Designing a minibinder against a Pseudoalteromonas Rap1a immunity protein domain

The target is a Rap1a immunity protein domain-containing protein from Pseudoalteromonas.

Target sequence: MYKIGVCLTFLFSTHFTAANENNGMAACLSLYQIAASAIDYKAKGKSKQEMLAPLPDKQKIENDDQTVPSAIIALNMYDIIDEIYDYDTLPIAVYAPYASEKCLRRVDGKPIKPYRKAHPQLQQCAKLTRSKAMLECAFAVVNQV

Starting binder sequence: MSLAEEFREALRRATDEQVEKFIEILEKIFDKAFEKLGATGEITDETLEEIVEGLRSVLEELEELEAEEQ

Structure prediction before any mutation:
């Protein structure tokens, strides 16, 4: 706060704030690829334990600044792995948009319904025949609350 | 317009065929985040930037395909 009073600090803070906002949103958008890859790794036989092993300690991340991109990605990767392995796997056209949109909603400070409640709704999205319809349905499941 | 809003609008404007190709690209993309975690145990800023640039390229392709159909 007090470091914003100088013109150079203001220019740096403006650049850093814009880059920080983009990086936070970029982290959430990266979940399209991360979620799709996690589904693919599971289909290829990678175990839940193998997926979790390289992740940073969850409690340490939860006790630190959760707004930085690497923390956002790591926390959502824990969610993705739990969700993909503990529930019936959804098509990428449903799950990837869900994972990214949920991340964006959380960054906005909005409430997130538990996956136990979301999963059956997303299973209905998976019955649609067009990928665009599935994607829009997943967006609605996240944002309907 | 934020990056997230820009991406959502590109997907909403996209045709069913364009969205299908986007999903097909996601199904085939090698995830550098998981590869880097397996090698180092971390997600670096460099890896995040590579993922973001890949997504921006997909967005630009979707916008170019939309313009050609006009």
């Amino acid at each position: 706060m007090y470091k914003i009073g100088v013109c150079l600090t203001f220019l740096f803070s403006t650049h850093f704030t814009a880059a920080n906002e983009n990086n936070g949103m970029a982290a959430c958008l990266s979940l399209y690829q991360i979620a799709a890859s996690a589904i693919d790794y599971k289909a290829k036989g990678k175990s839940k334990q193998e997926m979790l092993a390289p992740l940073p300690d969850k409690q340490k991340i939860e006790n630190d600044d959760q707004t930085v991109p690497s923390a956002i990605i790591a926390l959502n990767m824990y969610d993705i792995i739990d969700e993909i392995y503990d529930y019936d796997t959804l098509p990428i056209a449903v799950y990837a948009p869900y994972a990214s949109e949920k991340c964006l909603r959380r960054v906005d400070g909005k409430p997130i319904k538990p996956y136990r409640k979301a999963h059956p709704q997303l299973q209905q999205c998976a019955k649609l025949t067009r990928s665009k319809a599935m994607l829009e349905c997943a967006f609605a499941v996240v944002n309907q609350v | 317009m934020s990056l997230a809003e820009e991406f959502r609008e590109a997907l909403r404007r996209a045709t069913d065929e364009q969205v299908e190709k986007f999903i097909e690209i996601l199904e085939k993309i090698f995830d550098k985040a998981f590869e880097k975690l397996g090698a180092t145990g971390e997600i670096t800023d460099e890896t995040l930037e590579e993922i973001v640039e890949g997504l921006r390229s997909v967005l630009e392709e979707l916008e170019e395909l939309e313009a050609e159909e006009q």

All structures and outcomes here are computed predictions, not measurements.

The first variant combines L26Y, A33L and L37D, and is predicted to be unfavorable for binding. In the starting binder, our reference, L26 lies against target Y32, Q33 and I92, A33 against target I34, and L37 against target M77. The variant cannot be placed reliably. A charge beside methionine may be costly, but the replacements cannot be judged separately.

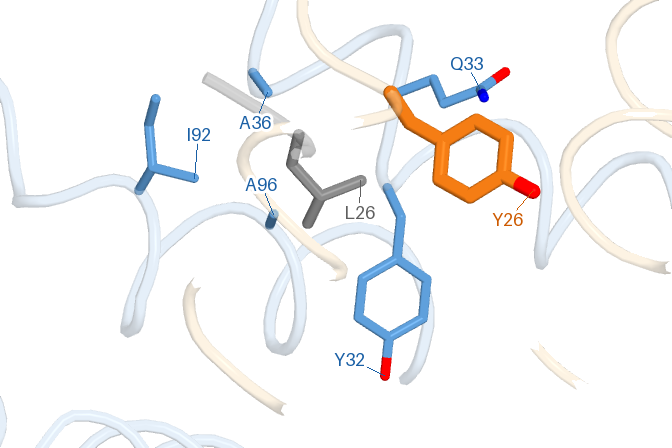
L26Y overlaid on the reference pose near target Y32, Q33 and I92, with the old side chain gray, the new one orange and target residues blue. Dashes in these pictures mark polar contacts in a single prediction; a bond that most other predictions lack is treated as absent in the text.

Together, V19K, E27L and L37F probably impair binding severely. In the reference, V19 meets target S131 and K132, E27 meets target I92, and L37 meets target M77. No dependable pose emerges, though a lysine near target K132 could suffer repulsion.

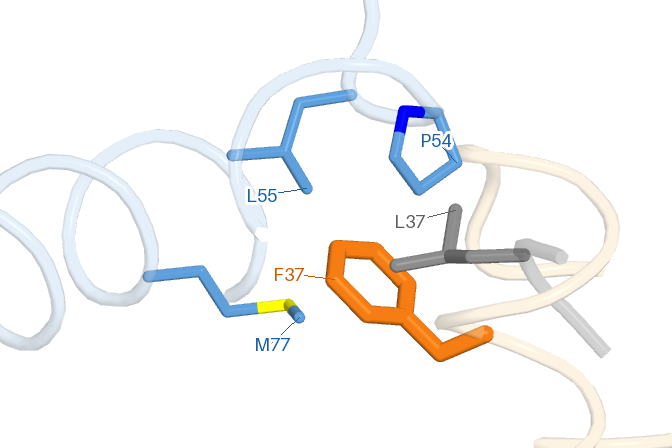
L37F overlaid on the reference pose, with target P54, L55 and M77.

The L37I variant's predicted affinity for the target is maintained. Isoleucine touches target M77 as leucine does, which suggests that either aliphatic shape suits this spot. The reference stays.

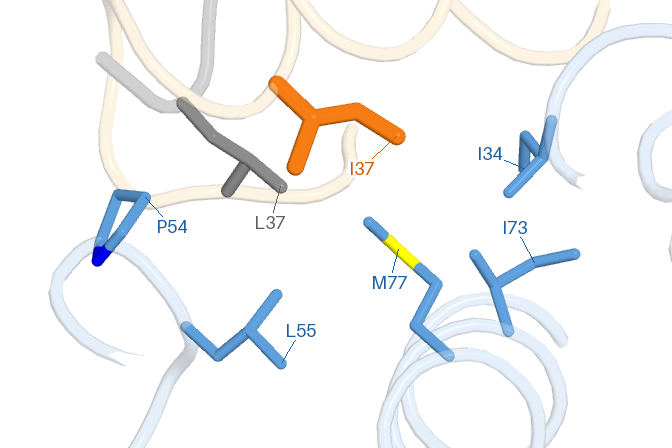
L37I with target I34, P54, L55, I73 and M77.

Put simply, L3F, F22P and L26Y make the modelled binder stick less tightly. The original L3 rests on target A26 and L29, while F22 and L26 both touch target Y32. The variant's position is uncertain. Proline may disrupt the second helix, although it is not tested alone.

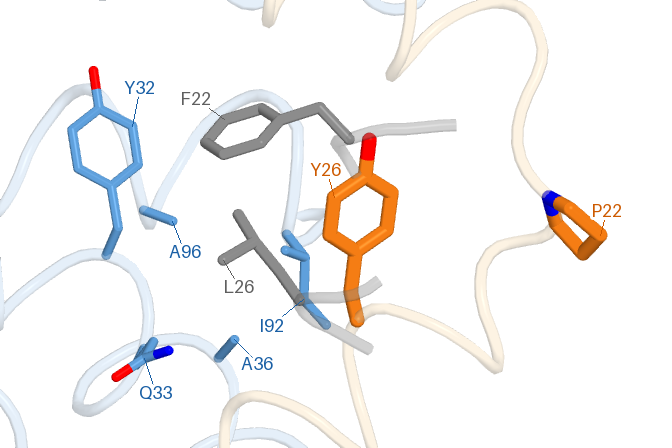
L26Y and F22P overlaid on the reference pose, with target Y32, Q33, A36, I92 and A96.

The combination of R12E, L37I and L55I has essentially no predicted effect. The pose shifts, yet the isoleucines keep the leucines' contacts with target M77 and L29. Binder E12 retains the backbone hydrogen bond to target K132 and reaches target F139, while binder E5 nears the like-charged target D108. Gains and costs may cancel, and the reference stays.

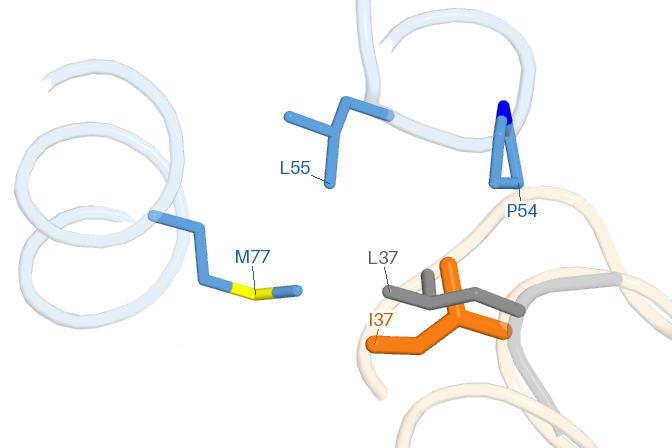
L37I with target P54, L55 and M77.

F7I, E20T and I23H together probably impair binding. In the reference, F7 covers target L29 and Y32, E20 hydrogen-bonds to target S131, and I23 touches target A93. Without a trustworthy pose for the variant, we cannot tell which of these interactions matters.

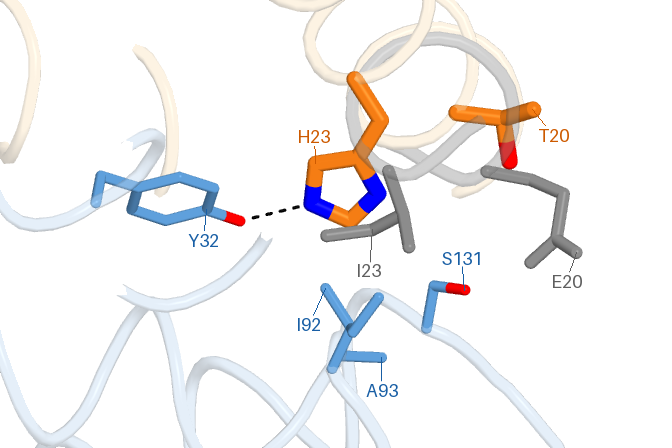
I23H and E20T with target Y32, I92, A93 and S131.

The G41W variant's computed affinity is about unchanged. The loop glycine only grazes target P54 and P56, whereas tryptophan lies against target P54, L55 and M77. Meanwhile, binder L26 leaves target I92 and binder D31 leaves target I34. Added contact does not guarantee a better design, and the reference stays.

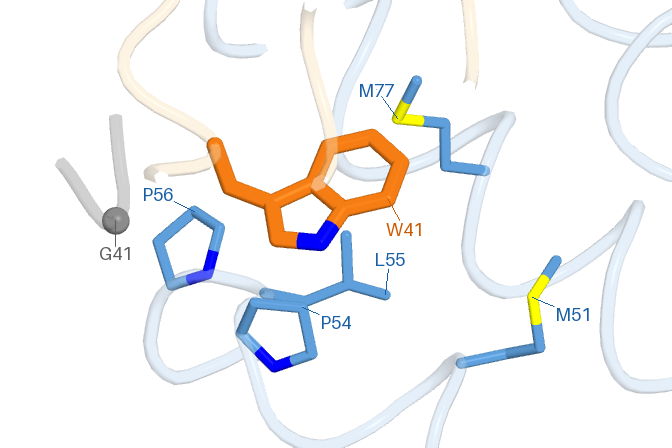
G41W with target M51, P54, L55, P56 and M77.

With E20L, the binder is expected to stick less tightly. Glutamate in the second helix hydrogen-bonds to target S131, which a leucine side chain cannot do. This position may prefer a polar residue, but the variant's pose is too uncertain to confirm why.

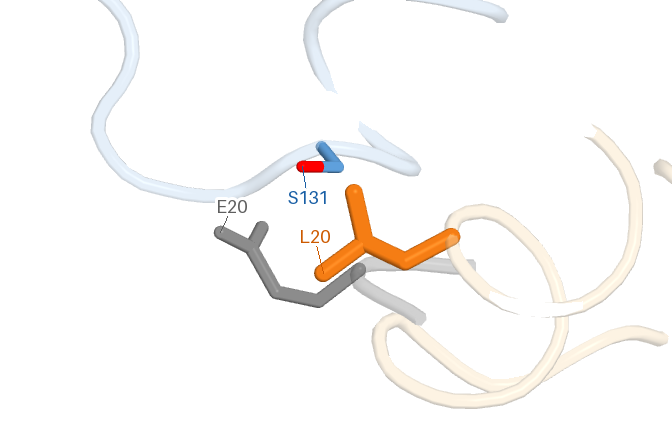
E20L with target S131.

The combination of A4Y, L37I and R56Q is predicted to be favorable. In the first helix, A4 touches target M25 and L104. Tyrosine spreads across target C28, L29, S100, E101 and L104, and hydrogen-bonds to S100 and E101, including their backbone. A ring with a hydroxyl seems suited to this partly polar patch. Binder I37 still meets target M77, and position 56 has no lasting contact before or after. The contacts point toward Y4, but no variant isolates it. All three replacements enter the new reference.

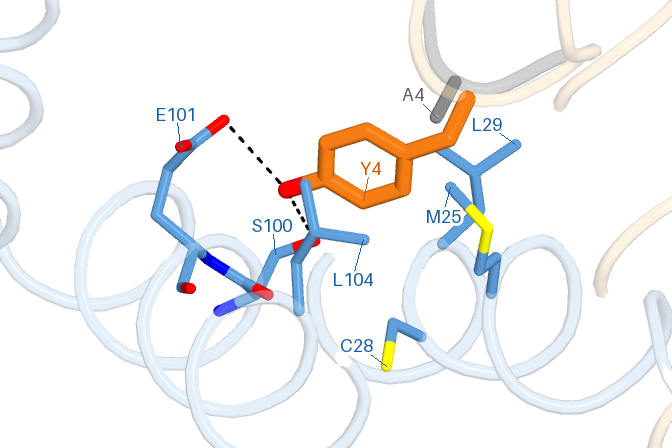
A4Y with target M25, C28, L29, S100, E101 and L104.

E20L, F30L and L55S together probably weaken binding greatly. In the reference, E20 now only brushes target S131, F30 lies against target Q33 and A36 with a backbone hydrogen bond to S37, and L55 touches target L29. The variant has no reliable placement. Smaller side chains at 30 and 55 may add to the cost already seen for E20L.

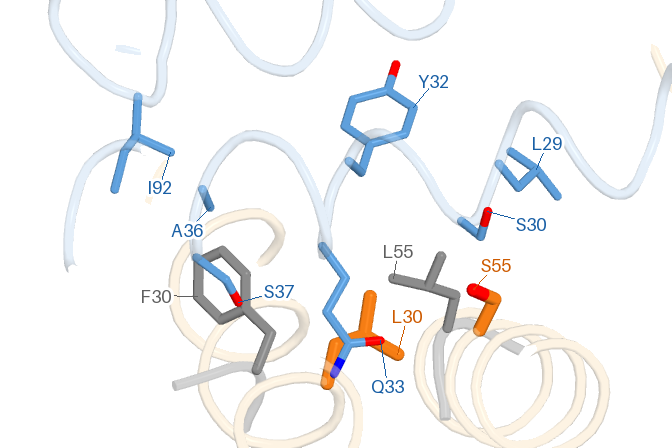
F30L and L55S overlaid on the reference pose, with target L29, S30, Y32, Q33, A36, S37 and I92.

The I23F variant's predicted affinity increases. From the second helix, isoleucine reaches only target A93, while phenylalanine also meets target Y32, I92, P97 and L135. The ring appears to fill a hydrophobic hollow that isoleucine leaves partly empty. Binder R12 also gains a salt bridge to target E136. This variant becomes the reference.

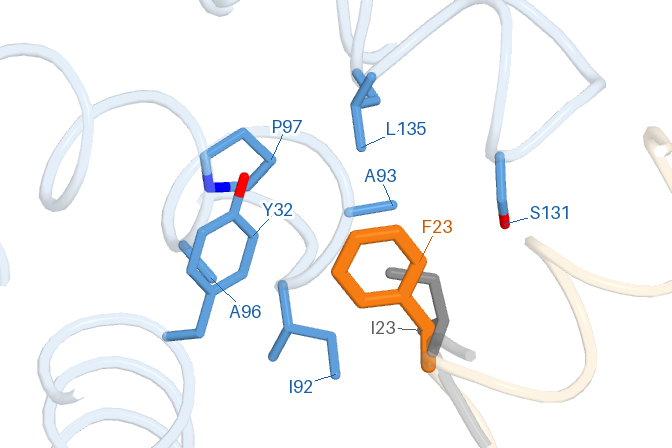
I23F with target Y32, I92, A93, A96, P97, S131 and L135.

In short, F7L, A33F and V52L make the modelled binder stick far less tightly. Binder L7 keeps the contacts with target L29 and Y32, F33 reaches target I34 and M77, and L52 trades target S30 for A26. The salt bridge from binder R12 to target E136 disappears, but these changes do not clearly explain so large a drop.

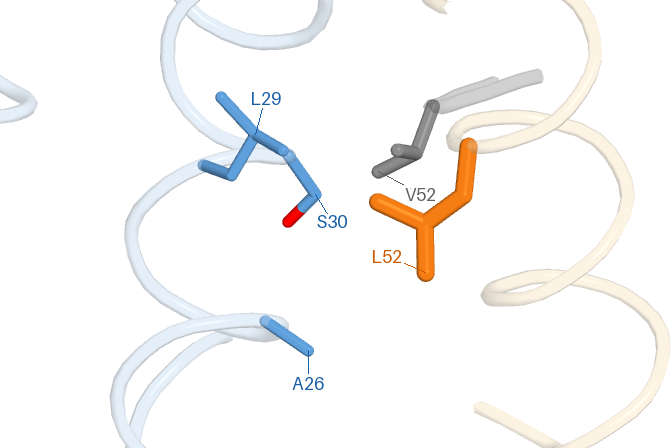
V52L with target A26, L29 and S30.

The combination of R13W, A33H and T44S is predicted to be strongly unfavorable. In the reference, R13 skims target K132, A33 skims target Q33 and S37, and T44 makes no consistent contact. The variant's pose is unresolved and the cause unclear, but even residues at the fringe of an interface may be hard to replace.

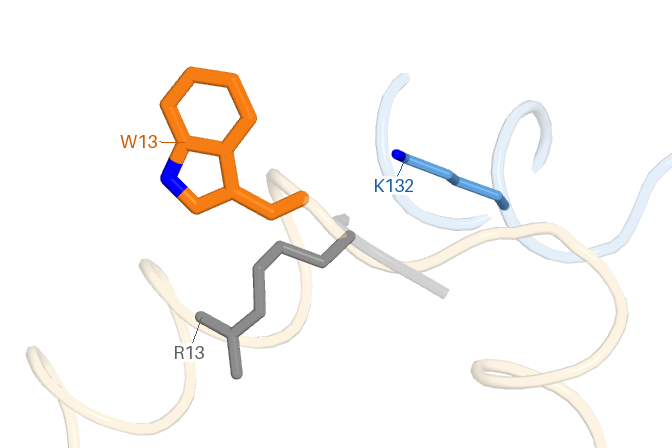
R13W with target K132.

A33I probably impairs binding. Alanine in the third helix makes only glancing contact with target Q33 and S37, and isoleucine does little more with target I34 and S37. The contacts do not explain the loss. Leucine, phenylalanine and histidine here also come in poorer variants, so a small residue may fit best.

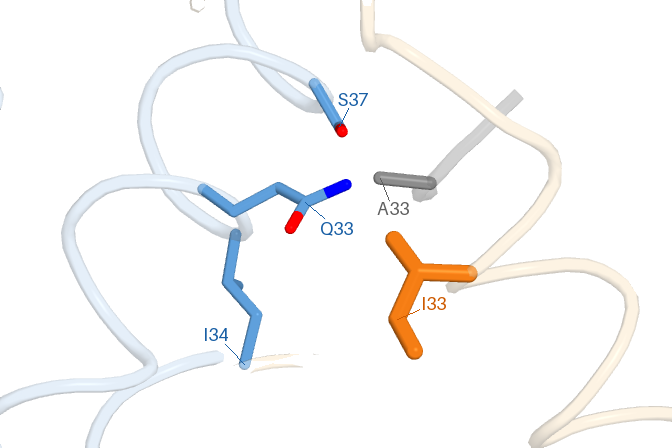
A33I with target Q33, I34 and S37.

The G38M variant's predicted affinity increases greatly. Glycine in the third helix hardly reaches target P54, whereas methionine settles against target Y41, M51 and P54. Its flexible, nonpolar chain plausibly fills vacant space, and may also steady the helix. Binder L26 and D31 gain hydrogen bonds to target Q33 and S37, respectively. G38M is carried into the reference.

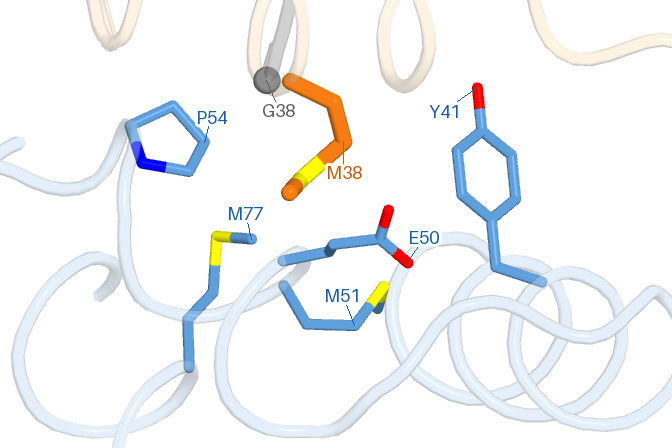
G38M with target Y41, E50, M51, P54 and M77.

Put simply, L11K is expected to make the binder stick much less tightly. Leucine in the first helix sits against target Y32 and L135. Lysine instead forms a salt bridge with target E101 and touches target F139. The pose shifts, and binder Y4 loses target C28, L29 and its hydrogen bond to the S100 backbone. The new charge pair apparently cannot repay the lost hydrophobic fit.

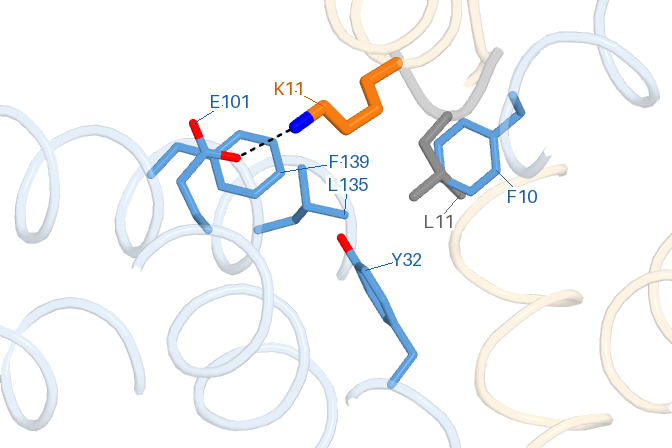
L11K with target F10, Y32, E101, L135 and F139.

The combination of R12P, M38W and L55M is strongly unfavorable in the prediction. Binder P12 keeps the backbone hydrogen bond to target K132 but loses the salt bridge to E136. Binder W38 retains target Y41 and M51, gives up P54, and reaches I34, S37, A38, M77 and I81. Binder M55 keeps target L29 but loses Y32. The pose shifts, and the hydrogen bonds from binder L26 and D31 vanish. Tryptophan's bulk or proline's strain on the helix could each contribute.

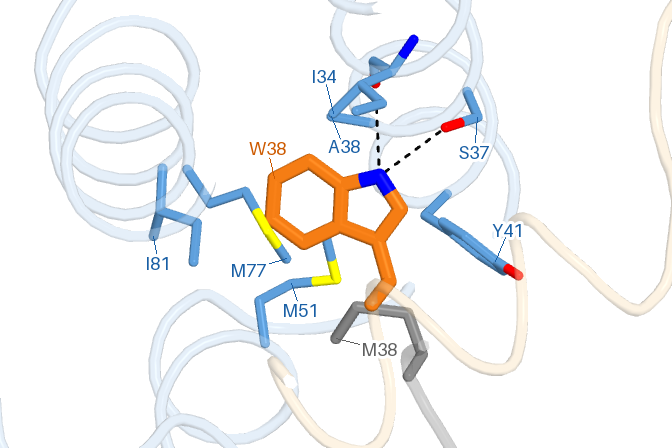
M38W with target I34, S37, A38, Y41, M51, M77 and I81.

The best design carries A4Y, I23F, L37I, G38M and R56Q, and is predicted to bind far better than the start.

Final binder sequence: MSLYEEFREALRRATDEQVEKFFEILEKIFDKAFEKIMATGEITDETLEEIVEGLQSVLEELEELEAEEQ

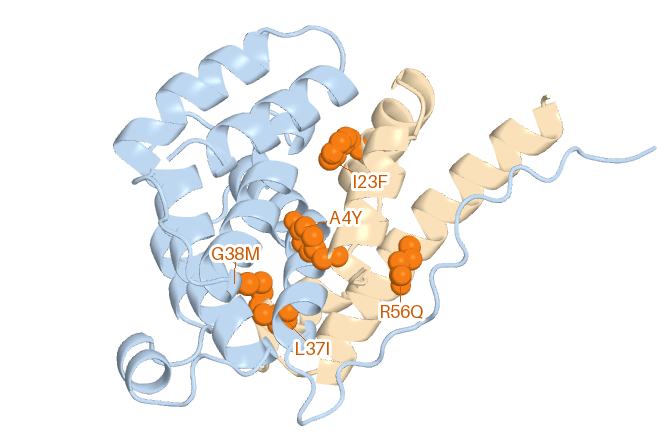
The final complex, with the target pale blue, the binder pale orange and the side chains that differ from the start as orange spheres.

The predictions favor a binder that fills this target's hydrophobic patches while keeping its pose. The clearest preferences are an aromatic ring at binder position 23, amid target Y32, I92, A93, P97 and L135, and a flexible nonpolar chain at 38, against target Y41, M51 and P54. Tyrosine at 4, hydrogen-bonding to target S100 and E101, is also favored, though only tested in combination.

Position 11 appears to need a hydrophobic residue facing target Y32 and L135, and 37 accepts leucine or isoleucine beside target M77. Binder F7, F22, L26, F34 and L55 supply further nonpolar contact, while binder R8, R12 and D16 form salt bridges with target E101, E136 and R130. The predictions argue against lysine at 11, leucine in place of glutamate at 20 and added bulk at 33, and, less certainly, against proline in the helices or tryptophan at 38.